The target was a sigma-70 family RNA polymerase sigma factor from Alphaproteobacteria.

Target sequence: MLNQIYQLLTEKERLAIFYVHQAGLTEKEAGEQMGCTDRNVRYLIKSASRKARASEESAPRQRRGKE

Starting nanobody binder, numbered sequentially along the chain: QVQLQESGGGLVQAGGSLRLSCAASGRTISDYVMGWYRQAPGKEREFVATITWGGSTNYADSVKGRFTISRDNAKNTVYLQMNSLKPEDTAVYYCAASEDYFAGLFGNSLHYIDYWGQGTQVTVSS

The two are predicted to dock like this:
């Protein structure tokens, strides 16, 4: 589950991901549902992807033993 | 521009194993979420597995526990280890690259894949 990443996303980002990637809408169709342009939907998904990458780089994957 | 070239497909008996490779050229894969997709005759191309920049993986429910995706950024190559193969796994397997983290998670938005390979056939006989 992607709970940690989703916590970093705005409501609009989560909604864009839902329409495009879960419901399978085009960006234009998602924009119609959201009251925004297809370009804005694209931006929201790209912004969410940057946050997901940043979250992975800061995640505690390695052991954090302070010696 | 990225070119993706799959290899390692073939005919295998049910219960057997195959390892697919995807060699990338043109650009380093370190900036892409890499994935494997498959397409059986008469069906839509479907998500199999992804691996992120940082090595986090996601799998379709139908392959969890049997398939393992991995990446070797130094060799610019992605792998799919396929164990306990079933006839239902028969398909052309495609390597994919995307800058969109979410494109491989739900399997519904193939147009967010930036680059596709040419595919390699996997046939699993009973």
């Amino acid at each position: 589950m992607l709970n940690q990443i989703y916590q970093l996303l705005t409501e609009k980002e989560r909604l864009a991901i839902f329409y495009v990637h879960q419901a399978g809408l085009t960006e234009k169709e998602a924009g119609e549902q959201m009251g925004c342009t297809d370009r804005n939907v694209r931006y929201l998904i790209k912004s969410a992807s940057r946050k997901a990458r940043a979250s992975e780089e800061s995640a505690p994957r390695q052991r954090r033993g302070k010696e | 521009q990225v070119q993706l070239q799959e290899s390692g497909g073939g005919l295998v008996q049910a219960g057997g194993s195959l390892r697919l490779s995807c060699a990338a050229s043109g650009r380093t894969i370190s900036d892409y979420v890499m994935g494997w997709y498959r397409q059986a005759p008469g069906k839509e191309r479907e998500f199999v597995a992804t691996i992120t920049w940082g090595g986090s993986t996601n799998y379709a429910d139908s392959v969890k526990g049997r398939f393992t995706i991995s990446r070797d950024n130094a060799k610019n190559t992605v792998y799919l280890q396929m164990n306990s193969l079933k006839p239902e796994d028969t398909a052309v397997y495609y390597c994919a690259a995307s800058e969109d983290y979410f494109a491989g998670l739900f399997g519904n938005s193939l147009h967010y894949i930036d680059y596709w390979g040419q595919g390699t056939q996997v046939t699993v006989s009973s």

All structures and effects on binding were predicted by computer, and none was measured.

## Mutant 1: F102I

Phe102, in the binder's CDR3, lay against target Tyr6, Ile17, His21 and Ala48. With isoleucine in its place, the mutant was inferior by the score, and the starting design remained the parent sequence. The model could not place the mutant reliably, suggesting that the aromatic ring helped to seat the loop.

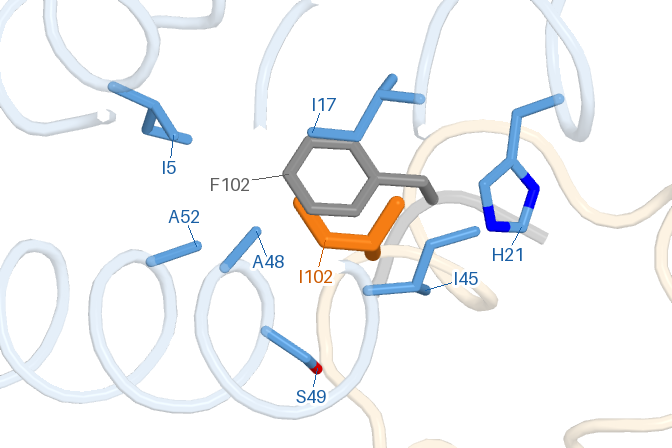
F102I, with the old side chain in gray, the new one in orange and target residues, including Ile17, His21 and Ala48, in blue. These views use one predicted model apiece and draw its polar contacts as dashes; only those that persist from model to model count as bonds in the text.

## Mutant 2: F106L

Leucine replaced CDR3 Phe106, which rested on target His21 and Gln22. The result was a predicted loss. Leu106 kept His21 but no longer reached Gln22, and binder Tyr112 lost contact with target Ile45. The smaller side chain probably covered this end of the helix less well.

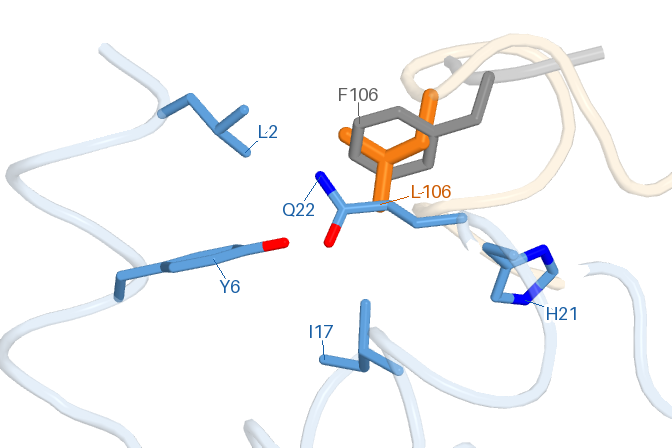
F106L beside target residues including His21 and Gln22.

## Mutant 3: L110A

CDR3 Leu110, which had no lasting contact with the target, was shortened to alanine. Predicted binding was essentially unchanged, and the parent sequence was kept. Ala110 also stayed clear of the target, while neighboring binder residues lost some contacts and gained others, perhaps with offsetting effects.

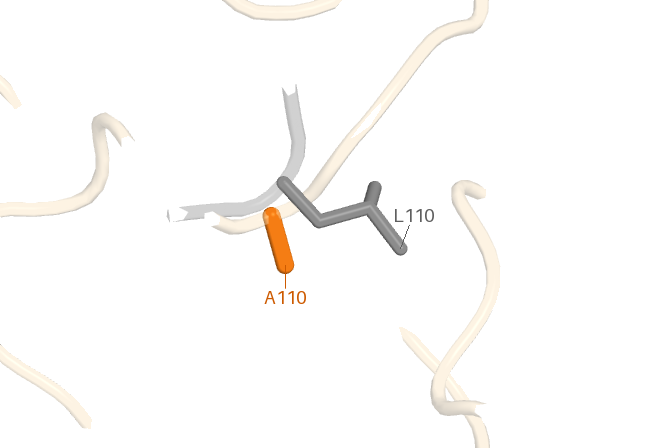
L110A, with no target residue near enough to be drawn.

## Mutant 4: W53S

In CDR2, Trp53 leaned on target Arg53 and was changed to serine. By the model, this mutant was more likely to bind, and it became the parent sequence.

Ser53 only grazed target Arg53 and Glu56. The backbone of binder Glu99 now hydrogen-bonded to Arg53, and binder Asp100 met target Ile45. Binder Asp31 lost its salt bridge to Arg53, and binder Asp100 and Asn108 lost hydrogen bonds to target Ser49 and Gln22, respectively. Removing the bulky indole may have let the loops settle more favorably.

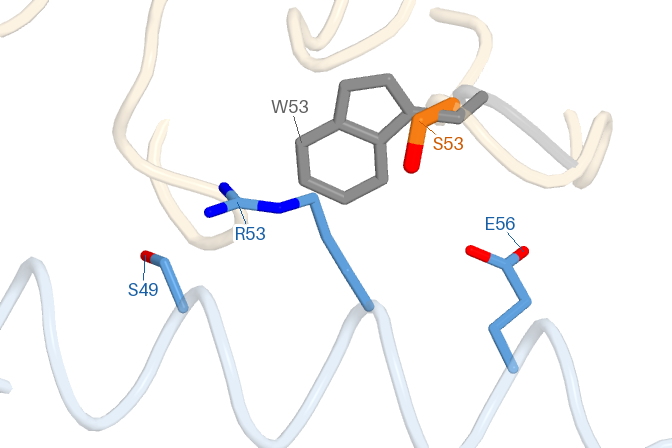
W53S with target Ser49, Arg53 and Glu56.

## Mutant 5: Y101R

CDR3 Tyr101 lay across target Ile5, Ser49, Ala52 and Glu56, with a backbone hydrogen bond to Ser49. Arginine here brought a large predicted loss. Arg101 formed a salt bridge with Glu56 but gave up Ile5, and binder Thr52 and Ser56 lost their hydrogen bonds to Glu56. The new charge pair apparently could not replace the ring's packing and those bonds.

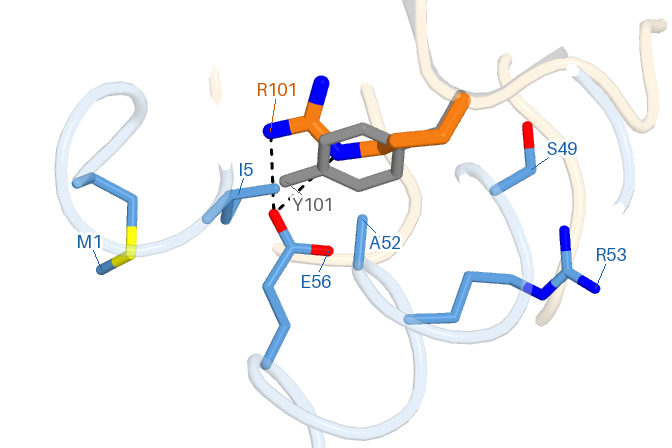
Y101R among target residues including Ile5, Ser49, Ala52 and Glu56.

## Mutant 6: G54E

Glutamate replaced CDR2 Gly54, which made only marginal contact with target Glu56. The mutant was less likely to bind, by the model. Glu54 brought a negative charge close to that of Glu56, the binder shifted, and its Thr52 and Ser56 lost their hydrogen bonds to that residue. Repulsion between the carboxylates was the likely cause.

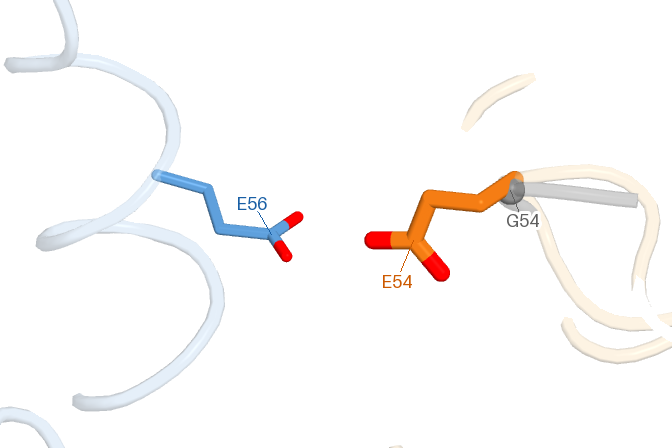
G54E near target Glu56, with the old binder superimposed on the new pose.

## Mutant 7: E99Q

CDR3 Glu99 formed a salt bridge with target Lys46 and a backbone hydrogen bond with target Arg53. The glutamine mutant was about level with the parent sequence by the score and was not retained. The neutral amide lost the salt bridge but kept the backbone bond, suggesting that the charge mattered little or that new contacts elsewhere in CDR3 compensated.

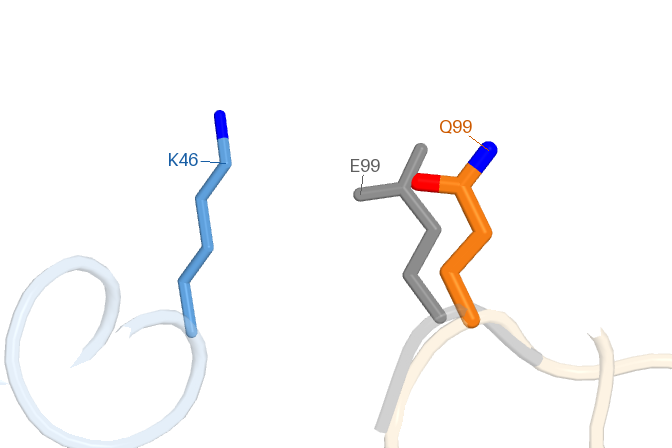
E99Q beside target Lys46.

## Mutant 8: F102N

Binder Phe102, now nestled among target Ile5, Ile17, His21 and Ala48, was changed to asparagine. A large predicted loss followed, and no reliable arrangement of the complex emerged. A small polar amide was probably a poor match for this mostly nonpolar site.

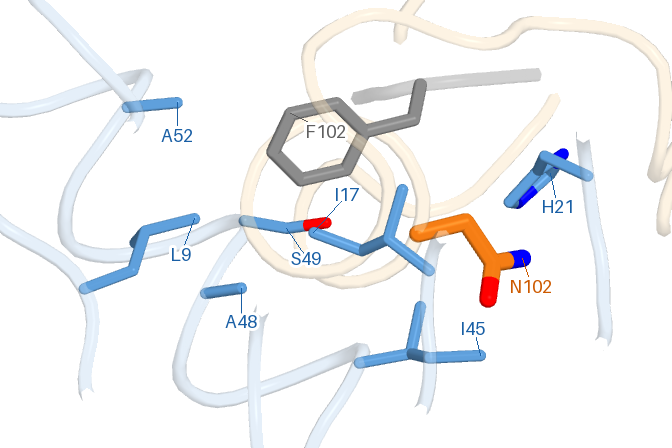
F102N superimposed on the earlier design's pose, with target residues including Ile17, His21 and Ala48.

## Mutant 9: T52A

Alanine replaced CDR2 Thr52, a hydrogen-bond partner of target Glu56. By the score, the mutant was inferior. Ala52 made no persistent contact, and binder Ser56 also lost its bond to Glu56, so the threonine hydroxyl may have helped to position the carboxylate for its neighbor.

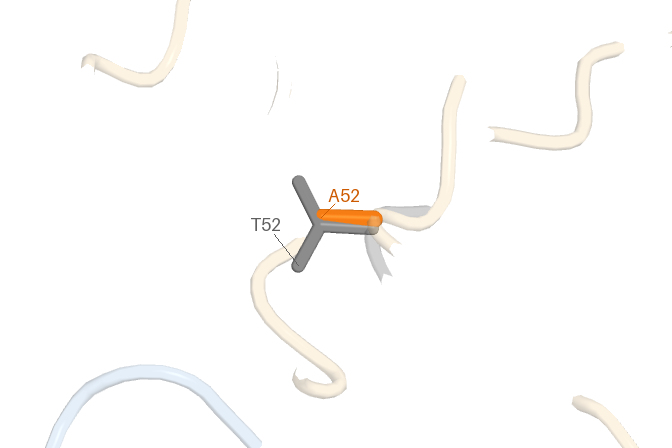
T52A, with the old binder superimposed on the new pose and no target residue near enough to be drawn.

## Mutant 10: A103V

CDR3 Ala103, which just brushed target His21, was enlarged to valine. This gave a large predicted gain, and the change joined W53S in the parent sequence. Val103 touched His21 just as lightly and no other contact changed, so the contacts did not explain the gain.

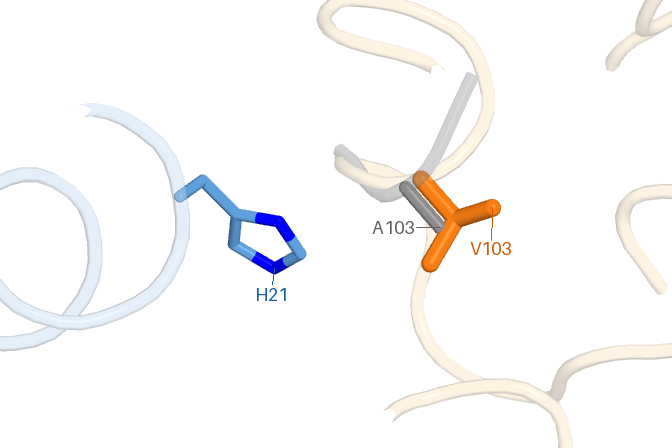
A103V beside target His21.

## Mutant 11: L105M

Methionine replaced CDR3 Leu105, which made glancing contact with target Leu2. The mutant was about as likely to bind, by the model, and leucine was kept. Met105 sat more fully against Leu2, suggesting that extra packing here was worth little.

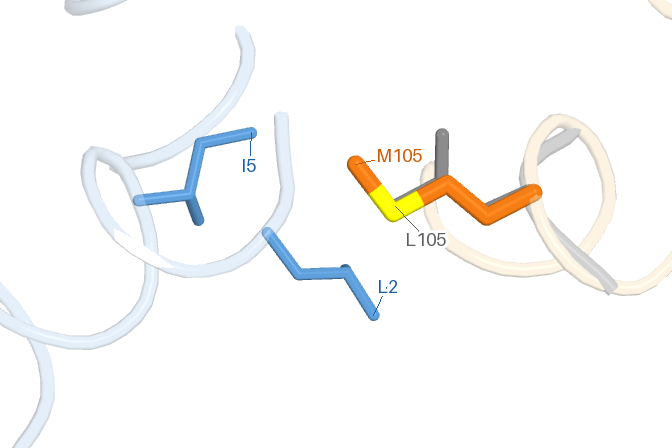
L105M with target Leu2 and Ile5.

## Mutant 12: F102I

Isoleucine was tried again at binder position 102, now in the W53S+A103V background, where phenylalanine contacted target Ile5, Ile17, His21 and Ala48. The mutant was far inferior by the score. Ile102 reached target Ser49 and retained the other partners except Ile5, which binder Tyr101 also lost. A branched aliphatic group seemed unable to span the site as the flat ring had.

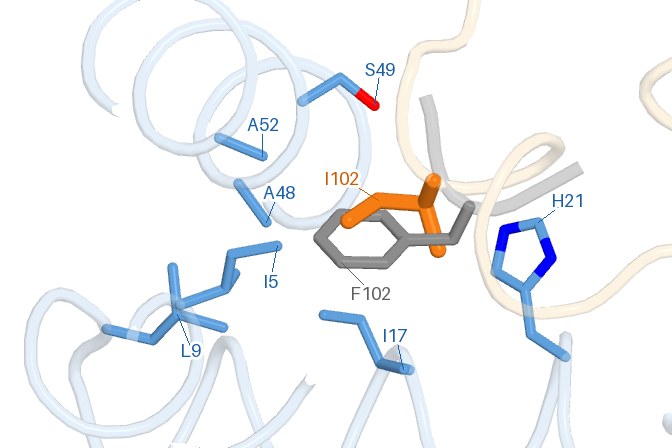
F102I among target residues including Ile5, Ile17, His21, Ala48 and Ser49.

## Mutant 13: Y101M

Binder Tyr101 now covered target Ile5, Ser49, Ala52, Arg53 and Glu56, hydrogen-bonding to Glu56 and, through its backbone, to Ser49. With methionine there, the model found binding much less likely. Met101 kept the backbone bond but lost Ile5 and Glu56, and binder Ser56 also released Glu56. Arginine had likewise lost Ile5, which pointed to a role for the ring in bridging the target's helices.

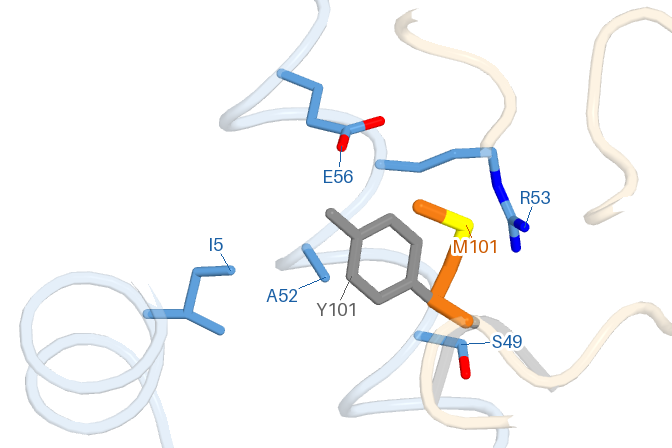
Y101M with target Ile5, Ser49, Ala52, Arg53 and Glu56.

## Mutant 14: Y112A

CDR3 Tyr112 lay against target Val20, His21 and Glu27 and hydrogen-bonded to the backbone of target Leu25. The alanine mutant was superior by the score and became the parent sequence.

Ala112 scarcely reached His21. However, binder His111 now rested on Val20 and bonded to its backbone, and binder Ser109 settled against His21. The tyrosine may have kept these neighbors from a better fit.

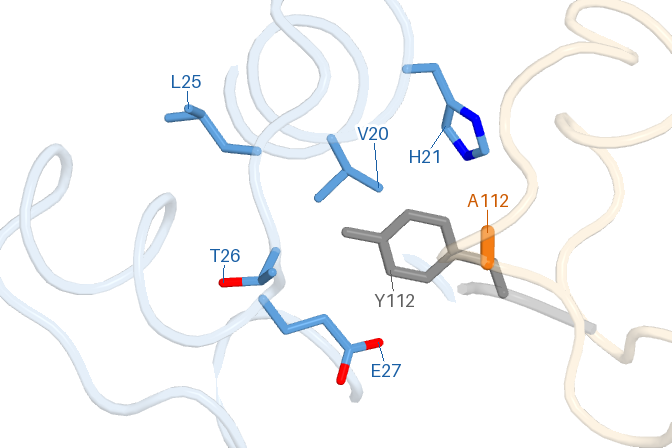
Y112A with target Val20, His21, Leu25, Thr26 and Glu27.

## Mutant 15: F102M

Methionine replaced binder Phe102, which now touched target Leu2, Ile5, Ile17, His21 and Ala48. The predicted loss was large. Met102 retained only Ile17 and His21, and binder Gly54 and Glu99 lost their backbone hydrogen bonds to the target. As with isoleucine, hydrophobicity without the ring's shape appeared insufficient.

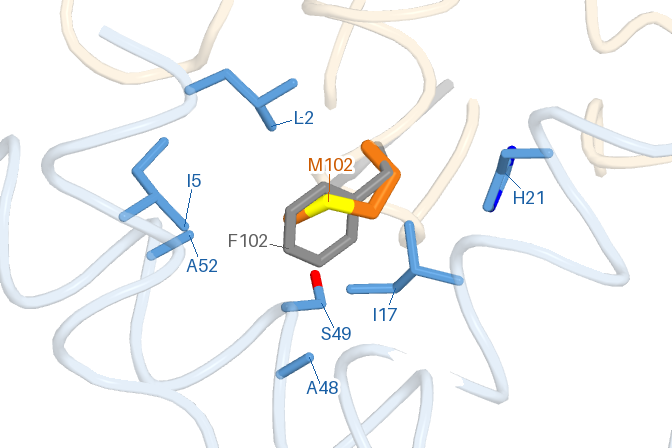
F102M among target residues including Leu2, Ile5, Ile17, His21 and Ala48.

## Mutant 16: S53W

Binder Ser53, in light contact with target Arg53 and Glu56, was returned to tryptophan. The mutant was far less likely to bind, by the model, and serine stayed. Trp53 again lay against Arg53, while binder His111 exchanged its contacts with target Val20 and Gly24 for packing against Thr26. In keeping with W53S, bulk in CDR2 seemed to alter how CDR3 was seated.

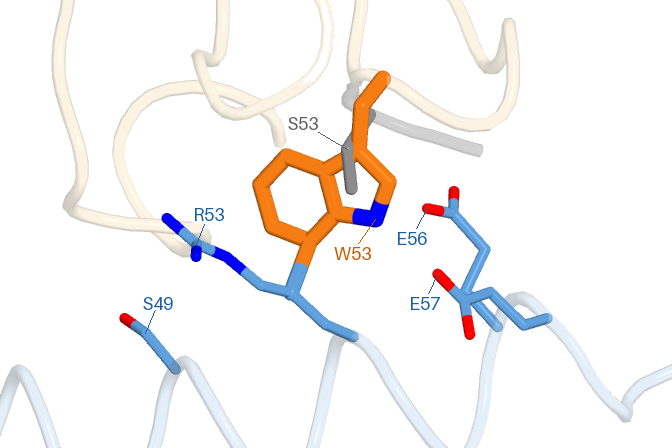
S53W with target Ser49, Arg53, Glu56 and Glu57.

## What the predictions favored

The best design was W53S+A103V+Y112A, which was far superior to the start by the score and had a confidently modelled interface.

Its sequence: QVQLQESGGGLVQAGGSLRLSCAASGRTISDYVMGWYRQAPGKEREFVATITSGGSTNYADSVKGRFTISRDNAKNTVYLQMNSLKPEDTAVYYCAASEDYFVGLFGNSLHAIDYWGQGTQVTVSS

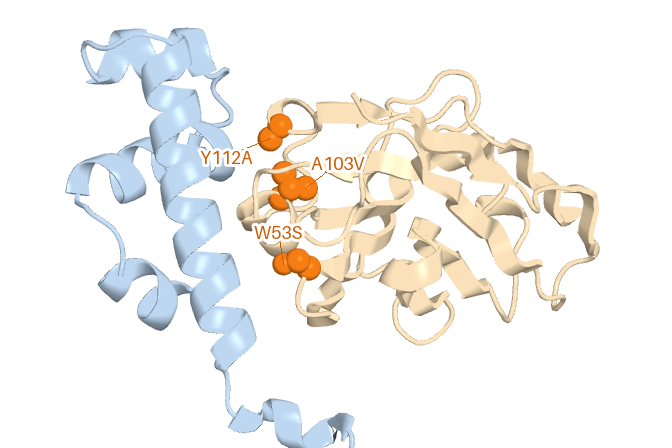
The whole final complex, with the target in pale blue, the binder in pale orange and the side chains of W53S+A103V+Y112A as orange spheres.

The predictions favored an aromatic core in the binder's CDR3: Phe102 in the site lined by target Leu2, Ile5, Ile17, His21 and Ala48, Tyr101 reaching from target Ile5 to the helix bearing Ser49 and Ala52, and Phe106 over target His21 and Gln22. Every nonaromatic replacement tried at these positions brought a predicted loss.

Around that core, the favored contacts were largely polar. Binder Thr52, Ser56 and the Gly54 backbone hydrogen-bonded to target Glu56, binder Asp100 and Ser109 to target His21, and binder His111 to the target backbone at Val20 and Leu25. The model preferred small side chains at binder positions 53 and 112 and valine over alanine at 103, and it was indifferent to the changes tried at 99, 105 and 110. It disfavored removing the Thr52 hydroxyl, placing a negative charge at 54, and keeping large rings at 53 and 112, even though those rings made contacts of their own.